The target is a bacterial protein containing a pyridoxamine 5'-phosphate oxidase N-terminal domain, and the binder is an antibody Fv.

Target sequence: MNEIYDFLKNAGTFYLATVNGNEPEVRPFGAVAVFEGKLYIVTNNKKEVYKQMKENHTIAISGMSKGKWIRVKGQVEEDTRREARVAMMEENTVSLSKMYTVDDNLMTVFKFVNGSGTVYSFTEEPVTFLF

Starting design: VH: QVQLQQSGPRLVRPSQTLSLTCAISGDSVSSGSGAWSWIRQSPSRGLEWLGRTQVSPLWGDDYAVSVKSRITVNPDTSRNQFTLQLNSVTPEDTALYYCARSFIIHDGPFHIFDYWGQGTLVTVSS VL: QSALTQPASVSGSPGQSITISCTGTSSDIGFDDYVSWYQQHPDKAPKVLLYEVEDRISGVSSRFSGSKSGNTASLTISGLQAEDQADYHCSSLDDGFNTVFGGGTKLTVL

Predicted complex (target, then binder):
């Protein structure tokens, strides 16, 4: 799990895919955190991506860093606890504090409850890490 | 707290290169979630985005069409700063120049300038 | 730049509401919802107030609201106060993801 976090953090921008009925949708994301040993992502409850992850917890992520790329697949669940939002805010204060407060009833965080990430390169065998 | 501190000359002669520097504290120029832009302001044109540099290879550097042939925006990770180079300036390049950060958190491209430098008034004249 | 058109000036009295328009094309404001509004006091850098048409930056008063219809975005300031006197700039991404700005609007509070 730490290897997946480190990769996504170093990539800075990664692409998160959701299921919308029978259609895939994908968009850029830029923030991650670790809290209670789990990987978290952030959005707000007015976004279509929020509604899609609430309806279907299956997501995928792709990202690139330093000539390598990652494929992540897994299940996410919203964590409604204040301390989870605080952990996300504290790790990403520079960007998040302009848009959210932890008690604004807008900021939402999701945690991975299972899944895997595989790191690829042109020179080495793929390596898979579990959540 | 992110702060952007600008430096550079206030007077540049026509046909020369305008070079400005933006030093960053409280964030990293190499952050993959940030993009670093130059924006200028004049009474006749208002605010004008000039270009940005991004660490992520998927986004690359982008420049406004009006200056694309003359501009370069470069990060300097060793000094945690980024620079503007605008070649072959004319008096029409006289403006108040700002550096600014934009960022991505979720669901969208870099479209919000959340931190700005203090501004540098640059005059281009003989 | 002719991408986004704002009125040059607007005025209002304390307590009134005013609206500043920002008109573009189907290639910018009409393309997607990446519209932002900036406030700029004299001798200061711009400060973002709203993004994605209607979303307020944390700490911005609910007196500031945004909307969009077709190719025109609007900033509405209700309950005008003296400190609202400033220049206001709209911006949008175009369909190439370049930022374009409006010409700016000077708001005078009388």
């Amino acid at each position: 799990m730490n290897e997946i976090y480190d990769f996504l953090k170093n990539a800075g921008t990664f692409y998160l895919a959701t299921v919308n009925g029978n259609e895939p949708e994908v968009r850029p994301f830029g923030a991650v955190a670790v809290f209670e040993g789990k990987l978290y992502i952030v959005t707000n409850n007015k976004k279509e991506v929020y509604k899609q992850m609430k309806e279907n917890h299956t997501i995928a992520i792709s990202g690139m860093s330093k000539g390598k790329w990652i494929r992540v697949k897994g299940q996410v669940e919203e964590d409604t606890r204040r301390e989870a939002r605080v952990a996300m805010m504290e790790e990403n204060t520079v960007s998040l504090s302009k848009m959210y407060t932890v008690d604004d009833n807008l900021m939402t965080v999701f945690k991975f409850v299972n899944g895997s990430g595989t790191v690829y390169s042109f020179t080495e065998e793929p390596v898979t890490f579990l959540f | 707290q992110v702060q952007l501190q600008q430096s550079g000359p206030r007077l540049v002669r026509p046909s020369q290169t305008l070079s400005l520097t933006c030093a960053i504290s409280g964030d990293s120029v190499s952050s993959g979630s940030g993009a670093w832009s130059w924006i200028r302001q004049s009474p006749s044109r208002g605010l004008e985005w000039l270009g940005r540099t991004q660490v992520s290879p998927l986004w690359g550097d982008d420049y406004a069409v009006s200056v694309k042939s003359r501009i370069t925006v470069n990060p300097d990770t060793s000094r945690n700063q980024f620079t503007l180079q605008l070649n072959s300036v004319t008096p029409e390049d006289t403006a108040l120049y700002y550096c600014a950060r934009s960022f991505i958190i979720h669901d969208g491209p870099f479209h919000i300038f959340d931190y700005w430098g203090q501004g540098t008034l640059v005059t281009v004249s003989s | 730049q002719s991408a986004l058109t704002q009125p040059a000036s607007v005025s209002g009295s304390p307590g009134q509401s005013i609206t500043i328009s920002c008109t573009g094309t189907s290639s910018d404001i009409g393309f997607d919802d990446y519209v932002s509004w900036y406030q700029q006091h004299p001798d200061k850098a711009p400060k973002v107030l709203l993004y994605e048409v209607e979303d307020r930056i944390s700490g911005v008063s609910s007196r500031f609201s945004g909307s969009k219809s077709g190719n025109t975005a609007s900033l509405t300031i209700s309950g005008l106060q003296a400190e609202d006197q400033a220049d206001y700039h709209c911006s949008s991404l175009d369909d190439g993801f370049n930022t374009v700005f409006g010409g700016g609007t000077k708001l005078t509070v009388l």

The target site spans a strand (R27 to F29), loops bearing T13, G30 and K47, and a helix (V94 to M99). Numbering is sequential along each chain, including heavy and light. Structures and binding changes are all computed, with nothing measured in the lab. Each candidate is compared with its parent, the best design so far.

## Candidate 1

Q: What does heavy D27S do in CDR-H1?

A: Predicted affinity decreases. The aspartate only grazes target V94, and serine makes no lasting contact. Elsewhere, heavy W59 loses its packing against target P28, but the contacts offer no clear cause.

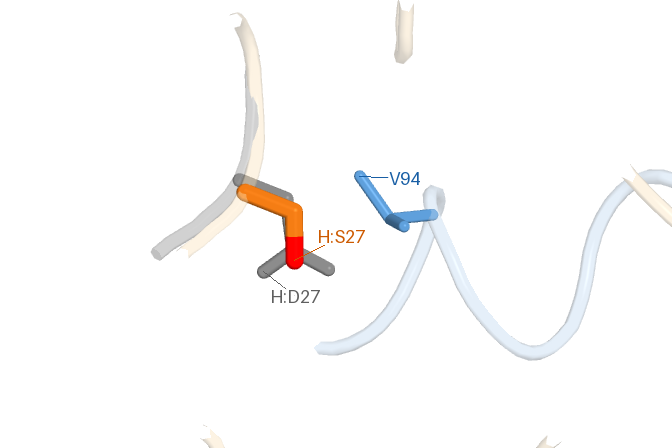
Heavy D27S near target V94, with the old side chain gray, the new one orange and the target blue. Dashes in these pictures mark polar contacts in a single prediction; the text counts only contacts that most of the models share.

## Candidate 2

Q: How does heavy I104Y fare in CDR-H3?

A: It scores below the parent. Isoleucine rests against target P28, where a larger, more polar ring may not fit, though the new pose is uncertain.

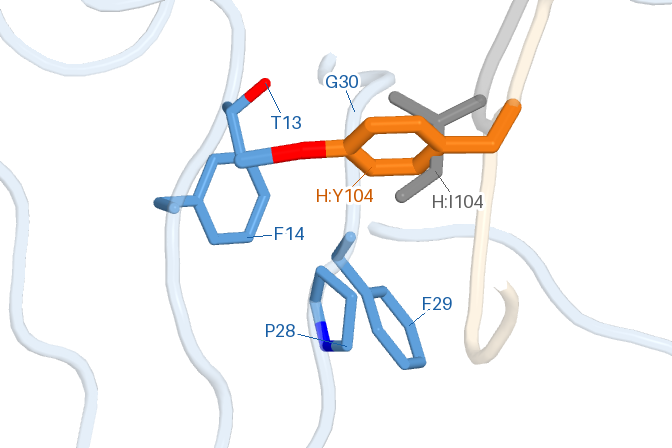
Heavy I104Y beside target T13, P28 and F29.

## Candidate 3

Q: What about heavy G32Y + W59N + I105Q, one substitution per heavy CDR?

A: The predicted loss is large. In the parent, heavy G32 and W59 hydrogen-bond to target T13 and Y15, while heavy I105 nestles against target S95, L96 and M99. Losing hydrophobic packing could matter, but no reliable pose shows which substitution is responsible.

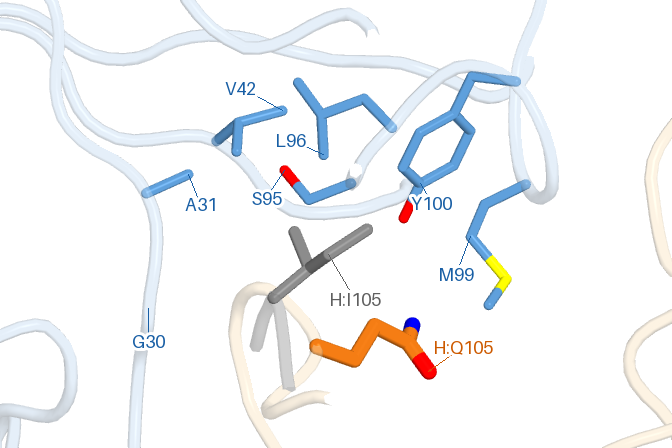
Heavy I105Q among target S95, L96 and M99.

## Candidate 4

Q: What comes of heavy R101H + F103W + I105F in CDR-H3?

A: The set is expected to hurt. Heavy R101 originally hydrogen-bonds to target S95, and the other two lie against S95 and M99. Bulkier rings may crowd this helix, although the candidate cannot be placed with confidence.

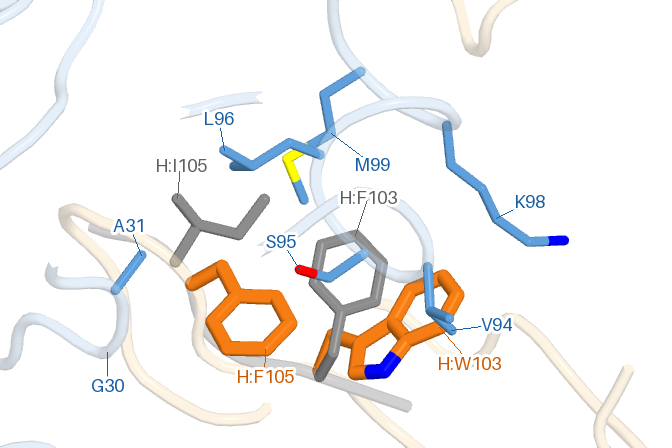
Heavy F103W + I105F by target S95, L96 and M99.

## Candidate 5

Q: How does heavy G32L + heavy H106N + light S58H compare?

A: It scores far below the parent. Heavy H106 sits among target F29, V42, T43, K47 and Y100, and asparagine might fill that space poorly. Heavy G32 and light S58 bond through their backbones to target T13 and K98. With the new arrangement unresolved, any substitution could contribute.

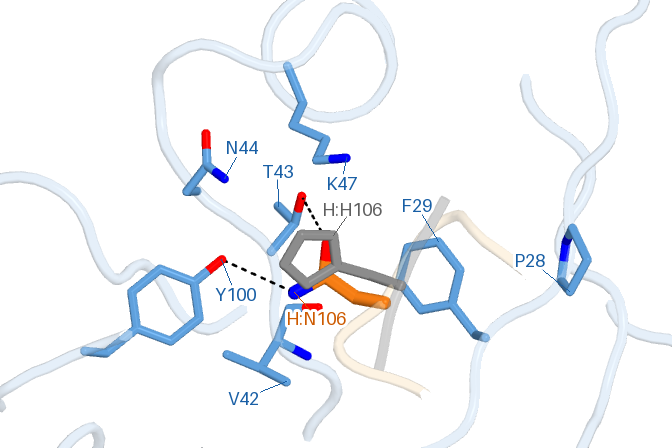
Heavy H106N among target F29, T43, K47 and Y100.

## Candidate 6

Q: What is the effect of heavy G26R + W59F + I105L?

A: It is predicted to be deleterious. Heavy position 26 stays peripheral. Phenylalanine touches target Y15 but lacks tryptophan's ring NH, losing that hydrogen bond along with the P28 contact. Leucine keeps the backbone bond to target G30 while trading S95 for Y100. Either change could account for the drop.

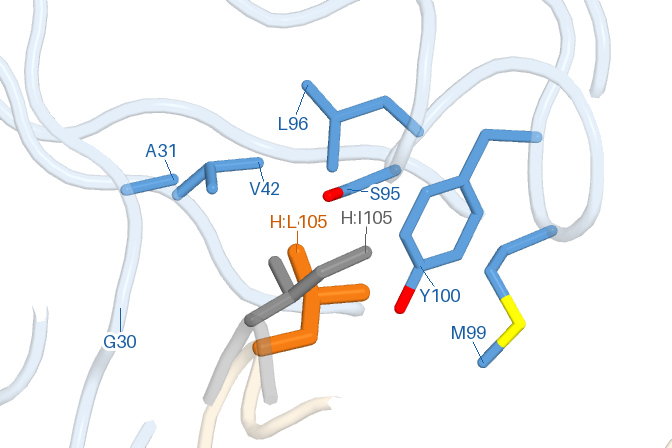
Heavy I105L near target G30, S95 and Y100.

## Candidate 7

Q: And heavy S33N + I105F + G108F?

A: This brings a predicted loss. In the parent, heavy S33 and I105 meet target G30, and heavy G108 brushes P28. Added rings might distort CDR-H3, but the pose is too doubtful to tell.

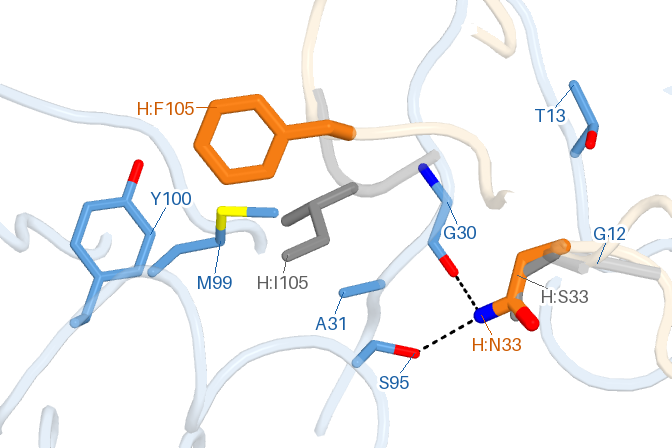
Heavy S33N + I105F near target G12, G30 and M99.

## Candidate 8

Q: What does heavy D114L do at the base of CDR-H3?

A: Predicted affinity increases sharply, and this becomes the parent. Aspartate lies against target K98 without forming a salt bridge, whereas leucine reaches both K98 and M99, probably suiting their nonpolar portions. Heavy F103 and Y115 gain packing on target V94, though some contacts go, including heavy R101's hydrogen bond to S95.

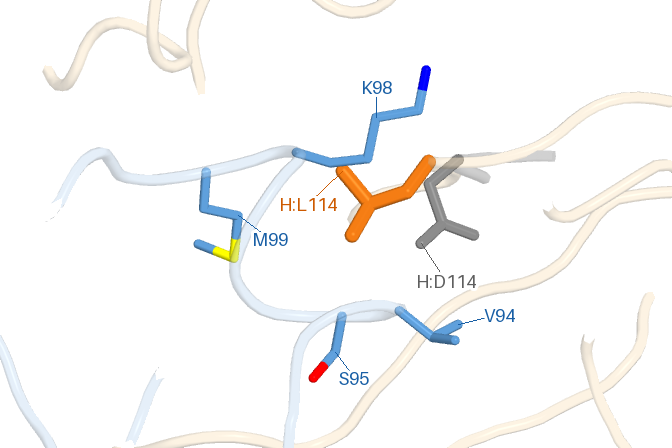
Heavy D114L beside target K98 and M99.

## Candidate 9

Q: How does heavy S56N fare in CDR-H2?

A: It is predicted to be neutral, so the parent stays. Serine has no regular partner, and asparagine merely skims target A11.

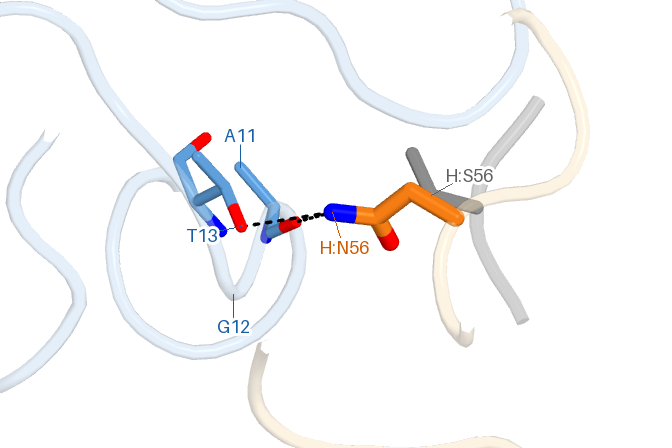
Heavy S56N near target A11, G12 and T13.

## Candidate 10

Q: What follows from heavy H106T + D107M + G108L in CDR-H3?

A: Predicted affinity decreases steeply. Threonine loses histidine's packing and hydrogen bond with target Y100. Methionine keeps the backbone bond to target P28 but lets go of K47, and leucine finds no partner. The lost polar contacts may outweigh a new salt bridge from light D55 to target K47.

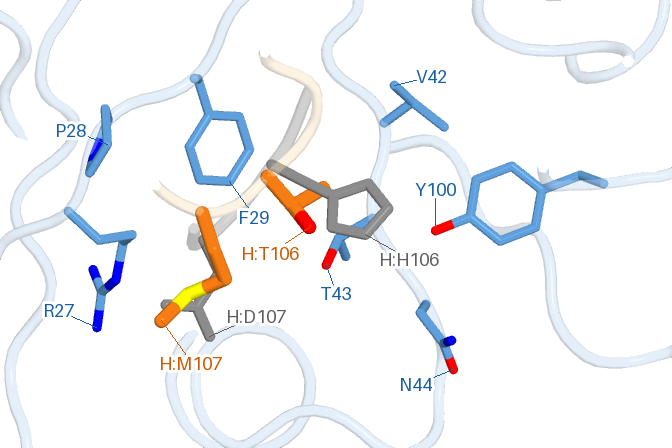
Heavy H106T + D107M near target R27, P28 and Y100.

## Candidate 11

Q: What about heavy I104H + D107W + G108I in the same loop?

A: It scores below the parent. Histidine gives up isoleucine's packing on target F29. Tryptophan reaches target V49 but loses the backbone hydrogen bond to K47, while heavy I108 makes only glancing contact. Added bulk apparently does not repay those losses.

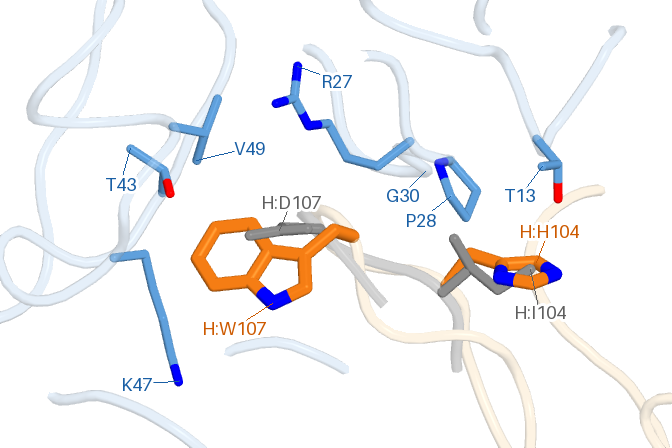
Heavy I104H + D107W near target P28, K47 and V49.

## Candidate 12

Q: What comes of heavy S33N + S56N + H106D?

A: The set is predicted to be beneficial and becomes the parent. Aspartate exchanges histidine's contacts with target Y100 for hydrogen bonds to T43 and the N44 backbone, plus a salt bridge to K47, which light E52 relinquishes. Heavy N33 keeps target G12 but loses G30, and S56N alone scores as neutral. H106D is thus the likeliest contributor, though it is not tested alone.

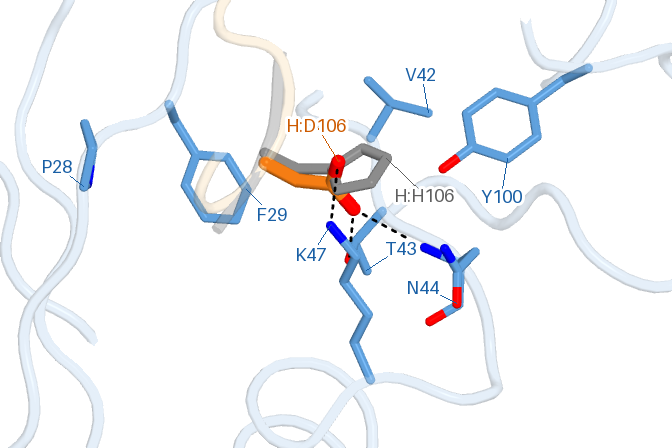
Heavy H106D among target T43, N44 and K47.

## Candidate 13

Q: What does heavy I112F do in CDR-H3?

A: It is expected to hurt. Isoleucine has no stable target contact. Phenylalanine reaches target M99, but heavy P109 and L114 lose that residue, suggesting that the ring displaces useful packing.

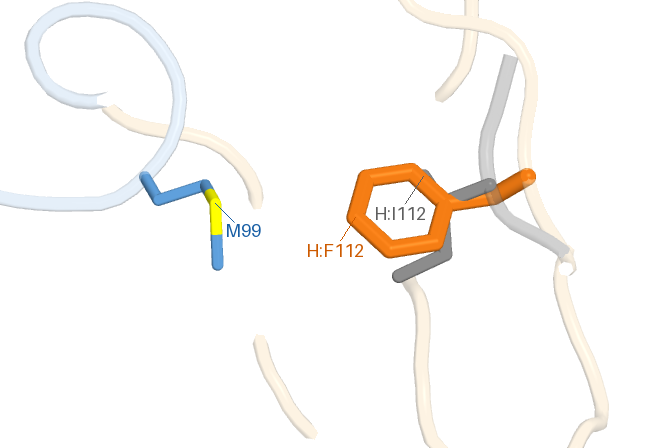
Heavy I112F beside target M99.

## Candidate 14

Q: How does heavy V55Y in CDR-H2 compare?

A: It scores about level with the parent and is not kept. Neither side chain consistently engages the target.

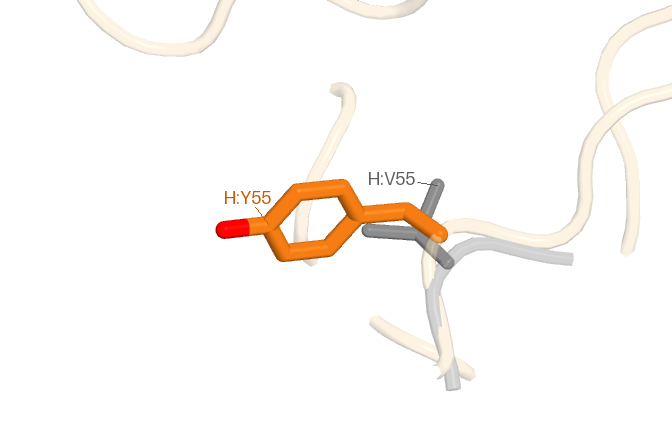
Heavy V55Y, with no target residue close enough to draw.

## Candidate 15

Q: What is the effect of heavy S31V in CDR-H1?

A: Predicted affinity is essentially unchanged, and the parent stands. Serine grazes target A11 and G12, and valine touches K9 and G12 just as lightly.

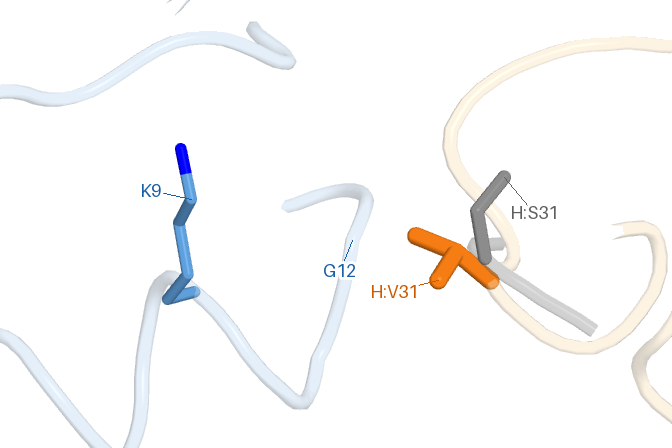
Heavy S31V near target K9 and G12.

## The resulting design

Candidate 12 is best overall, carrying heavy S33N + S56N + H106D + D114L. It shows a large predicted gain over the start, with a confidently modelled interface.

Final sequence: VH: QVQLQQSGPRLVRPSQTLSLTCAISGDSVSSGNGAWSWIRQSPSRGLEWLGRTQVNPLWGDDYAVSVKSRITVNPDTSRNQFTLQLNSVTPEDTALYYCARSFIIDDGPFHIFLYWGQGTLVTVSS VL: QSALTQPASVSGSPGQSITISCTGTSSDIGFDDYVSWYQQHPDKAPKVLLYEVEDRISGVSSRFSGSKSGNTASLTISGLQAEDQADYHCSSLDDGFNTVFGGGTKLTVL

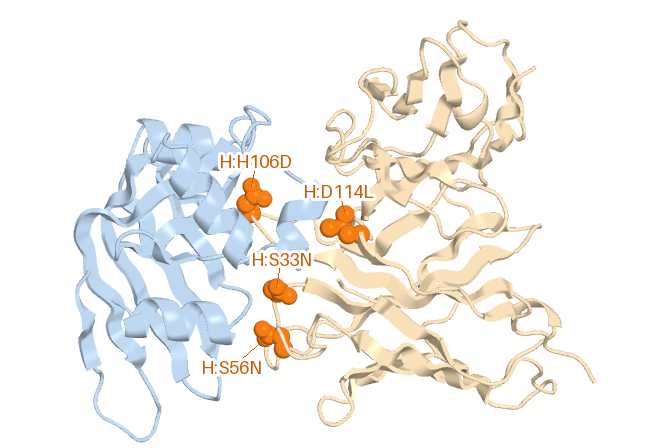
The final complex, with the target pale blue, the binder pale orange and substituted side chains as orange spheres.

## What the target wants

The predictions favor an interface carried by CDR-H3. The clearest preference is for nonpolar leucine at heavy 114, against target K98 and M99. Aspartate at heavy 106 appears to suit the hydrogen-bond donors and positive charge of target T43, N44 and K47. They also favor keeping heavy I104 against the strand, heavy I105 and D107 with their backbone bonds to target G30 and P28, aromatic heavy F103 and Y115 on the helix, and heavy W59 bonded to target Y15.

Avoid new aromatic rings at heavy 104 and 112. Replacing heavy G32, I105 or G108 also looks risky, although that evidence comes only from combined substitutions. The single changes at peripheral heavy 31, 55 and 56 offer no predicted gain.